Target, a bacterial Dabb family protein: MFRHCVMFKWADDASDEAKAAVAAGLDELAKMDCVGSFKHGADAGLRDDNYDYVAVADFDSIAAYRTYATDPGHLEMIANVIRPAISSRVAVQYHYDG

Starting nanobody, numbered sequentially along its chain: QVQLQESGGGLVQAGGSLRLSCTTSGFTSSFYRNSWFRQAPGEEREFVGAIIAAVGLTDYADSVKGRFTISRDNAKNTFYLQMNSLKTEDTAVYYCARSRYDRGKIRPTVWGQGTQVTVSS

Computed backbone of the complex, before any changes:
Amino acid sequence: MFRHCVMFKWADDASDEAKAAVAAGLDELAKMDCVGSFKHGADAGLRDDNYDYVAVADFDSIAAYRTYATDPGHLEMIANVIRPAISSRVAVQYHYDG
Amino acid sequence: QVQLQESGGGLVQAGGSLRLSCTTSGFTSSFYRNSWFRQAPGEEREFVGAIIAAVGLTDYADSVKGRFTISRDNAKNTFYLQMNSLKTEDTAVYYCARSRYDRGKIRPTVWGQGTQVTVSS
């Protein structure tokens, strides 16, 4: 199993509508056949230094992840929905036994 | 093979309304920005507004907020510009475009042919 984890900080000027569009866009990407589990959500607010939002997607293989990563829908969702709404992005990807 | 075609332009009195349509083909994703631009004689093309069909997110230039509304009909591959409370300064050729947000800028990648809107007093 392969897991892709991404965390965002919202841009200072991101509207509530822009943030909701990120969540809706992630729900649309989750429908792709190459994606297994796909979870996302807002930070719970327990620490001031946390990032604001997380997306965690699971794939059967790195090849399935690459199908997702290069999909035109994914690339355009990043470019037109995510990037305008965020100021920072960090990611970790790892294998696990599932 | 990506194509956009505007329709619905014409002559309208100030204070009136007009609805423009843009029919699209060849799009491979619903996450593109479906945009409207306009150009008055002697001016640069200016952004009017946009919609992202997959998520319904809209964005408008300040000069048209509250008067213009962008909507879509995904079954017809069409998006619309509803223009209300028209002013003579809204006179322009209106273009639909496919755009992409790129490094802090909105970049039109494909243009329609344009449709004339004339607002008379």
């Amino acid at each position: 199993m392969f897991r892709h984890c991404v965390m965002f900080k919202w841009a200072d000027d991101a509207s509530d509508e822009a943030k909701a569009a990120v969540a809706a866009g992630l729900d649309e990407l989750a429908k792709m056949d190459c994606v297994g589990s796909f979870k996302h959500g807002a930070d719970a607010g327990l620490r001031d230094d946390n990032y604001d939002y997380v997306a965690v997607a699971d794939f059967d293989s790195i090849a399935a992840y690459r199908t997702y990563a290069t999909d035109p829908g994914h690339l355009e969702m990043i470019a037109n929905v995510i990037r305008p709404a965020i100021s920072s992005r960090v990611a970790v990807q790892y294998h696990y036994d599932g | 093979q990506v194509q956009l075609q505007e329709s619905g332009g014409g002559l309208v009195q100030a204070g009136g309304s007009l609805r423009l349509s843009c029919t699209t083909s060849g799009f491979t994703s619903s996450f593109y920005r479906n945009s409207w631009f306009r150009q008055a004689p002697g001016e640069e093309r200016e952004f009017v507004g946009a919609i992202i069909a997959a998520v319904g997110l809209t964005d408008y230039a300040d000069s048209v907020k509250g008067r213009f509304t962008i909507s879509r009909d995904n079954a017809k591959n069409t998006f619309y510009l509803q223009m209300n409370s028209l002013k003579t300064e809204d006179t322009a050729v209106y273009y639909c475009a496919r755009s992409r947000y790129d490094r802090g800028k909105i970049r039109p990648t494909v243009w329609g042919q344009g449709t004339q809107v004339t607002v008379s007093s």

All structures and binding effects here are computed predictions, not measurements.

## Candidate 1

The first substitution is R to K at position 33 in CDR1, where the arginine rests against target N80. It is predicted to improve binding and becomes the baseline. K33 still meets N80, while binder I52 loses contact with target V81. A slimmer side chain of the same charge may fit more easily, though the contacts do not explain the gain.

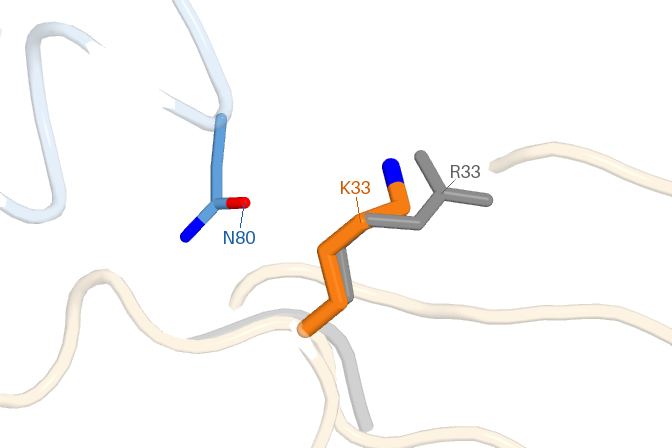
R to K at position 33 beside target N80, with the old side chain gray, the new one orange and target residues blue. Dashes in these pictures mark polar contacts in a single prediction; the text follows the consensus of the predictions, so the two can differ.

## Candidate 2

F to Y at position 31 is paired with R to K at position 100. In CDR1, F31 lies against target G25, E28, G73, E76, M77 and V81, with a backbone hydrogen bond to N80. In CDR3, R100 forms a salt bridge with target E76. The pair is predicted to impair binding severely, and no reliable complex emerges. The added hydroxyl may be hard to bury, or lysine may bridge less well.

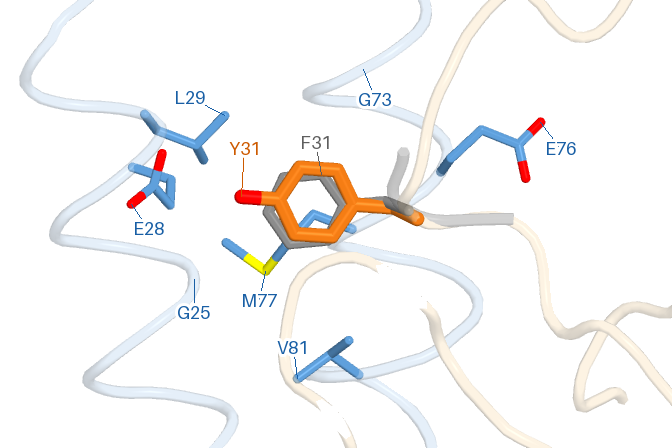
F to Y at position 31 among target G25, E28, G73, E76, M77 and V81.

## Candidate 3

CDR3 takes S to G at position 99 and Y to I at position 101. S99 grazes target N80, while Y101 makes a backbone hydrogen bond to it and leans on target P84. Predicted binding is greatly impaired, leaving the nanobody's placement uncertain. Glycine could loosen the loop, and isoleucine lacks a flat ring to lay against proline.

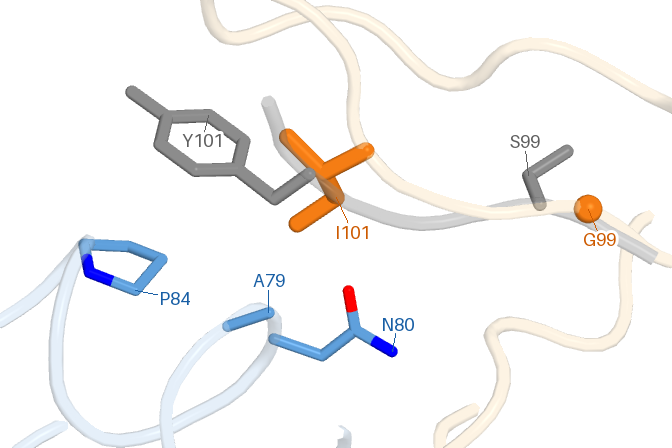
S to G at position 99 and Y to I at position 101, with target A79, N80 and P84.

## Candidate 4

This candidate combines Y to F at position 32 with D to V at position 102. Y32 in CDR1 touches target E76; D102 in CDR3 has no lasting target contact. Together they are predicted to impair binding sharply. F32 keeps the E76 contact and V102 stays unengaged, while binder Y101 gains packing against target N80 and binder F31 loses target V81. Either lost polar group might support loop shape, but the cause is unclear.

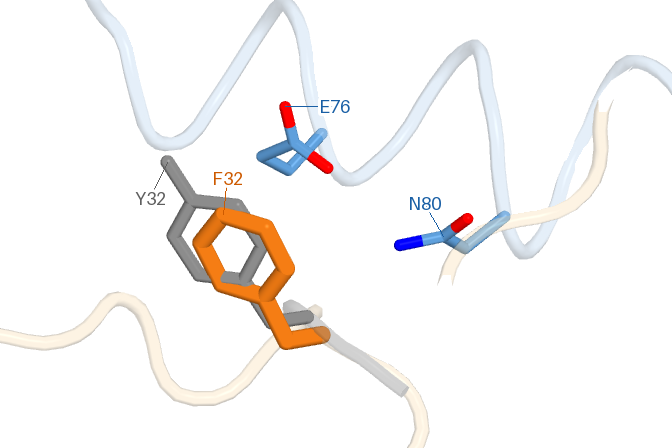
Y to F at position 32, with target E76 and N80.

## Candidate 5

Y to K at position 32 comes with L to Y at position 57. Y32 sits against target E76, and L57 in CDR2 against target E17 and A21. The prediction is strongly impaired binding, with no dependable bound arrangement. Any attraction between lysine and E76 seems insufficient to offset the lost ring, the added bulk at 57, or both.

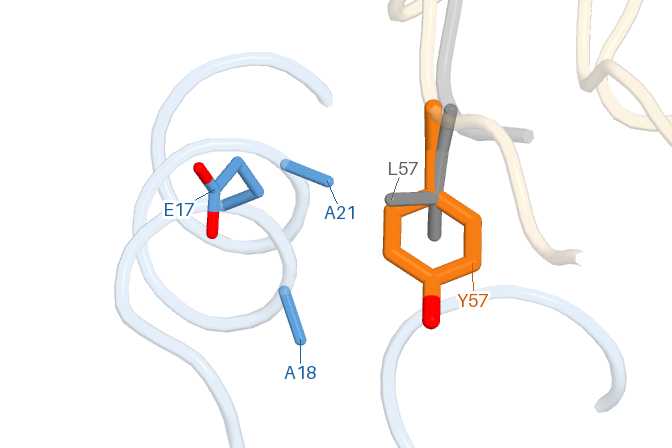
L to Y at position 57, with target E17, A18 and A21.

## Candidate 6

The substitutions are T to S at position 28 and I to V at position 52. T28 in CDR1 only brushes target P72, and I52 in CDR2 contacts target N80. This pair is predicted to improve binding, and both enter the baseline. S28 now settles against P72, V52 meets target V81 in place of N80, and binder F31 loses V81. Trimming these side chains may let the loops seat better, although this comparison cannot divide the credit.

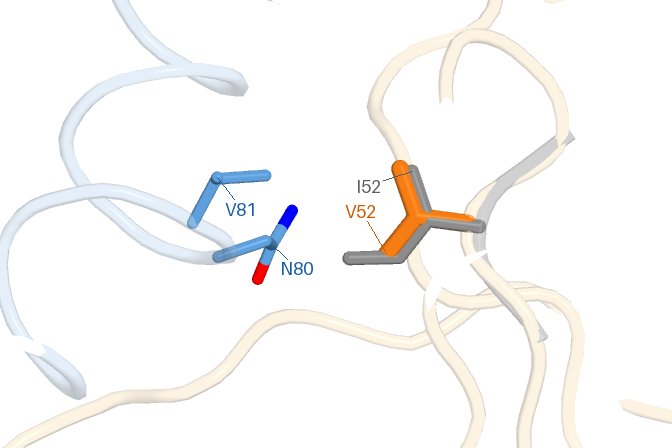
I to V at position 52, with target N80 and V81.

## Candidate 7

S to F at position 29 replaces a CDR1 serine lying against target P72. It is predicted to impair binding heavily. F29 finds no stable partner, and binder S28 also loses P72, suggesting that the ring is too large for this close approach.

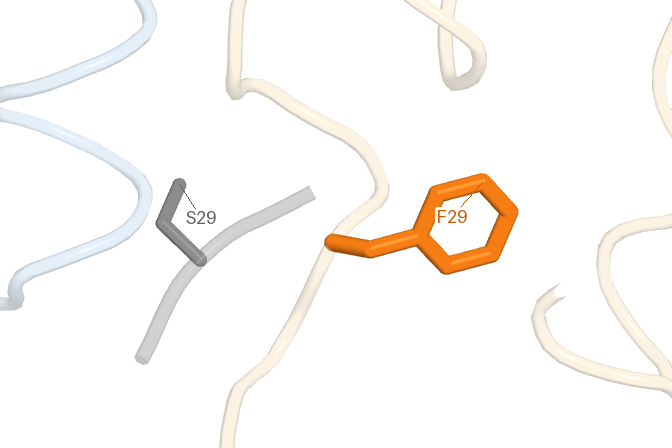
S to F at position 29, with the old binder laid onto the new pose and no target residue close enough to draw.

## Candidate 8

S to L at position 28 accompanies F to I at position 31. S28 touches target P72, while F31 spans target G25, E28, G73, E76 and M77. Modeled binding is greatly impaired, and the complex has no trustworthy geometry. Leucine may crowd P72, or branched isoleucine may fail to fill the ring's place.

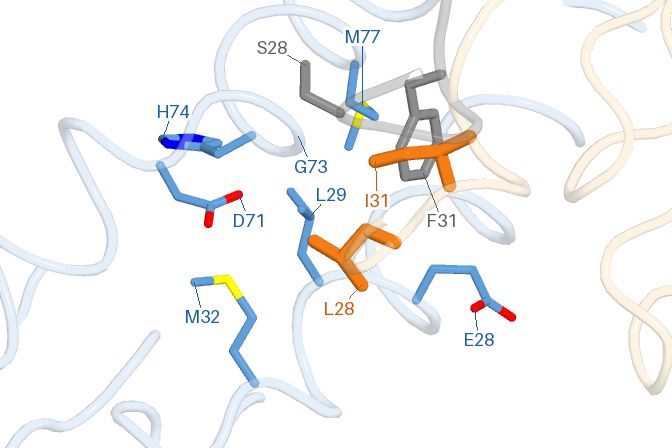
S to L at position 28 and F to I at position 31, with target residues including E28, G73 and M77.

## Candidate 9

L to I at position 57 moves the branch point of the side chain touching target E17 and A21. The change is predicted to impair binding. I57 keeps both contacts, while binder F31 regains target V81 and binder S29 loses target P72. The altered shape may shift the nanobody at CDR1's expense.

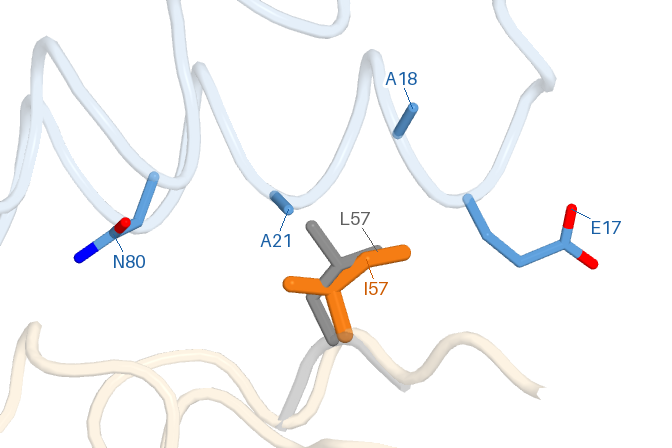
L to I at position 57, with target E17, A18, A21 and N80.

## Candidate 10

R to Y at position 100 replaces the salt-bridge partner of target E76. A large impairment of binding is predicted. Y100 only skims target N80. Binder S29 gains a hydrogen bond to E76, but both it and S28 leave target P72. That new bond apparently cannot make up for the lost charge pair and packing.

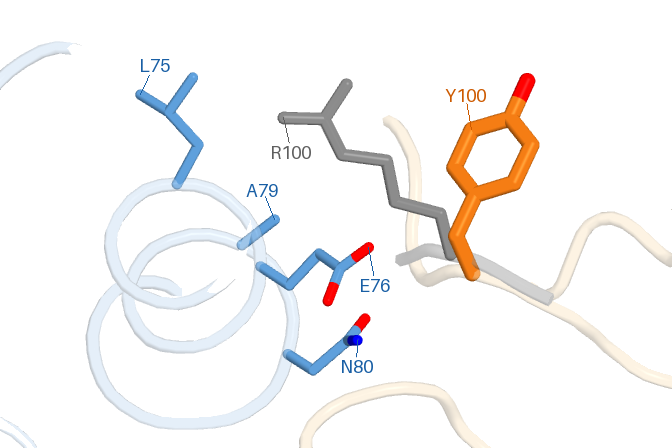
R to Y at position 100, with target L75, E76, A79 and N80.

## Candidate 11

G to H at position 56 adds a side chain where CDR2 lightly touches target E17. This is predicted to impair binding severely. H56 makes no lasting contact, binder S28 and S29 lose target P72, and binder V52 loses target V81. Such widespread losses suggest that glycine permits a loop shape needed to seat the nanobody.

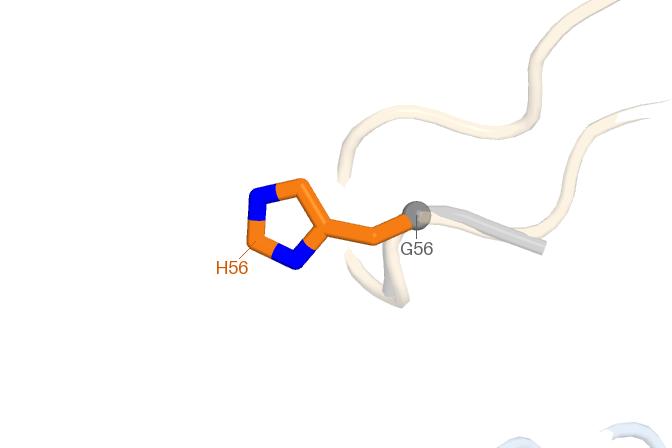
G to H at position 56, with no target residue close enough to draw.

## Candidate 12

CDR1 receives S to H at position 29 and Y to N at position 32, whose original residues contact target P72 and E76, respectively. Predicted binding is markedly impaired. H29 meets target G73, and N32 only grazes target E76 and N80. Binder S28 loses P72 and binder R100 loses its salt bridge, so either substitution may disturb its neighbors.

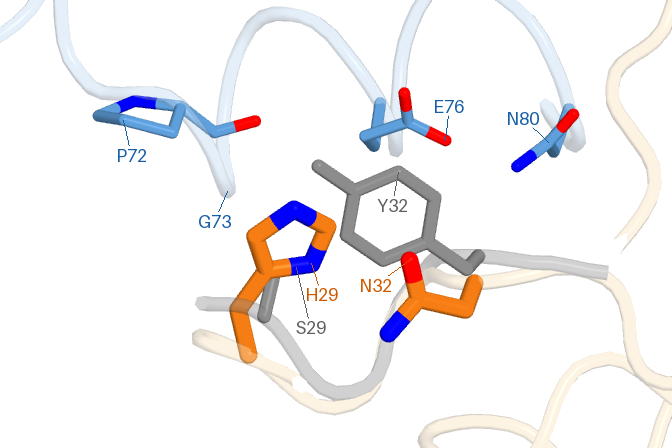
S to H at position 29 and Y to N at position 32, with target P72, G73, E76 and N80.

## Candidate 13

F to S at position 31 removes the ring lying against target G25, E28, G73, E76 and M77. On its own, it is predicted to impair binding drastically, and no credible complex remains. Serine is probably too small and polar to cover this patch.

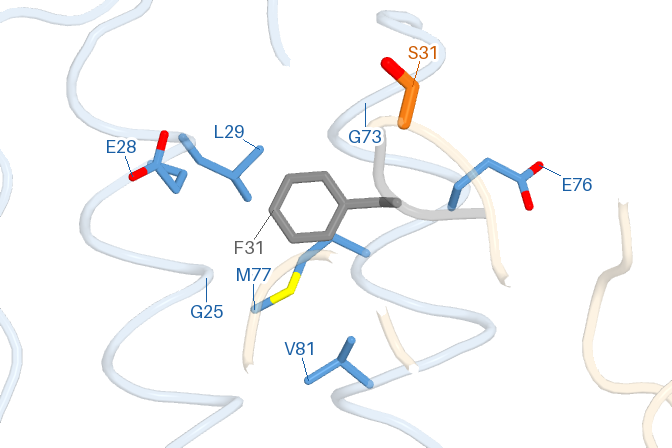
F to S at position 31, laid onto the earlier design's pose, with target residues including G25, E28, G73, E76 and M77.

## Candidate 14

S to T at position 28 restores the starting residue where serine rests on target P72. The reversal is predicted to impair binding. T28 makes only a glancing contact with P72, perhaps because its extra methyl hinders the approach. This isolates a benefit of serine, while the separate effect of binder V52 remains unknown.

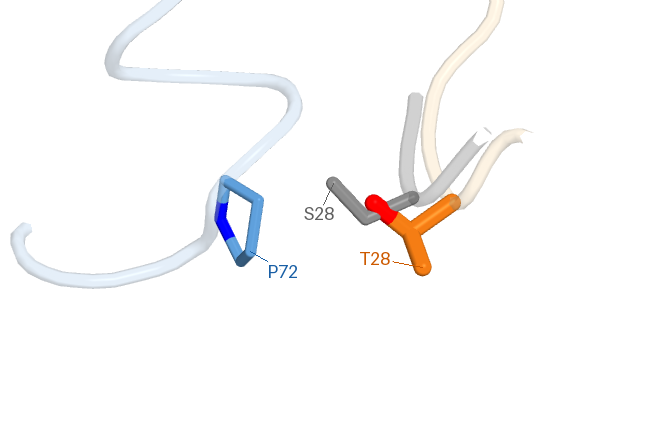
S to T at position 28, with target P72.

## Candidate 15

F to V at position 31 joins Y to A at position 32. F31 covers the patch around target G25 and M77, and both rings touch target E76. Binding is predicted to be severely impaired, with no reliable placement. The smaller side chains probably leave too much surface uncovered, despite being hydrophobic.

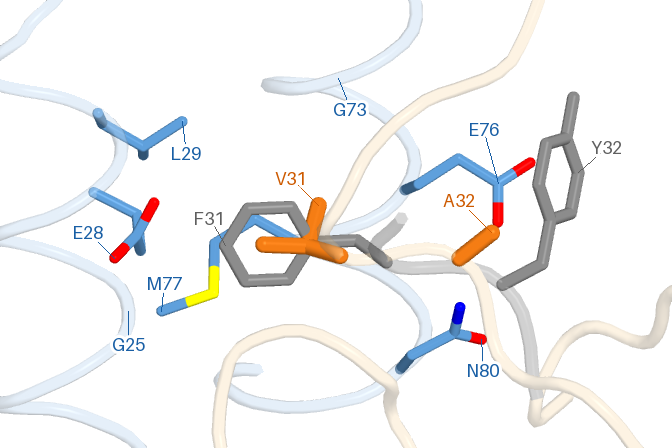
F to V at position 31 and Y to A at position 32, with target residues including G25, E76, M77 and N80.

## Candidate 16

S to G at position 29 is combined with L to F at position 57. S29 contacts target P72, and L57 contacts target E17 and A21. The combination is predicted to impair binding greatly and yields no convincing bound structure. Extra flexibility in CDR1 or extra bulk in CDR2 could be responsible.

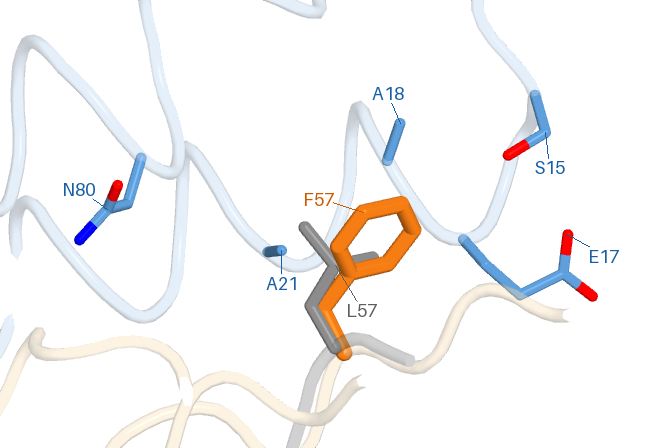
L to F at position 57, with target S15, E17, A18, A21 and N80.

## Candidate 17

S to N at position 29 and L to Y at position 57 alter the same contacts, with target P72 and with target E17 and A21. Strongly impaired binding is predicted. Y57 retains its position's contacts and adds target A18, but N29 merely brushes target P72, G73 and E76, and binder S28 loses P72. Broader CDR2 contact seemingly fails to compensate for a looser CDR1.

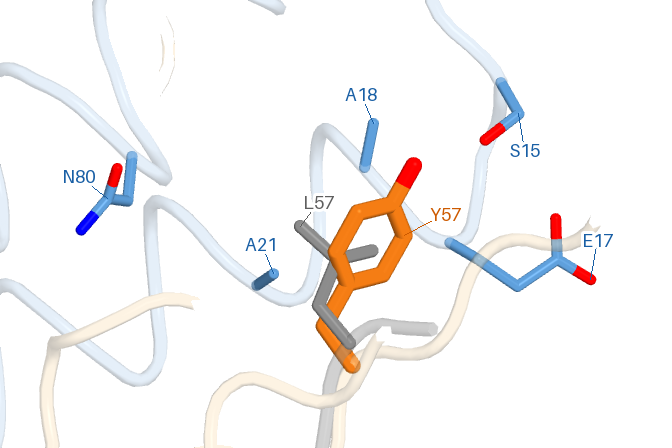
L to Y at position 57, with target S15, E17, A18, A21 and N80.

## Final design

The best design is candidate 6, carrying T to S at position 28, R to K at position 33 and I to V at position 52. Together these are predicted to improve binding greatly over the start, with moderate confidence in the modeled interface.

Final sequence: QVQLQESGGGLVQAGGSLRLSCTTSGFSSSFYKNSWFRQAPGEEREFVGAIVAAVGLTDYADSVKGRFTISRDNAKNTFYLQMNSLKTEDTAVYYCARSRYDRGKIRPTVWGQGTQVTVSS

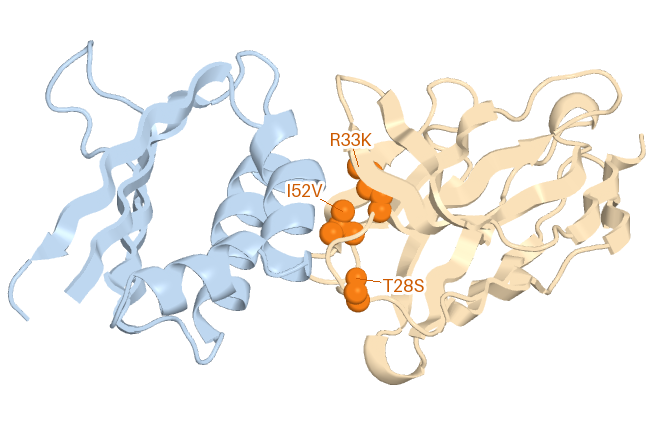
The final complex, with the target pale blue, the binder pale orange and side chains that differ from the start as orange spheres.

On this helical target surface, the predictions favor phenylalanine at binder position 31, covering target G25, E28, G73, E76 and M77. They favor binder R100 for its salt bridge to target E76, with binder Y32 packed against the same residue. Target N80 takes backbone hydrogen bonds from binder F31 and Y101 and contacts binder K33, which is preferred to arginine. Y101 also covers target P84.

Around this core, the predictions favor compact binder residues: serines at 28 and 29 against target P72, glycine at 56, and leucine at 57 against target E17 and A21. Binder V52 and V55 supply small hydrophobic contacts, the first with target V81 and the second with target A21 and A24. The predictions argue against removing the ring at 31 or the charge at 100, and against adding bulk at 28, 29 or 56. Replacing binder Y32 or Y101, or putting a ring at 57, also looks risky, though that evidence comes only from paired substitutions.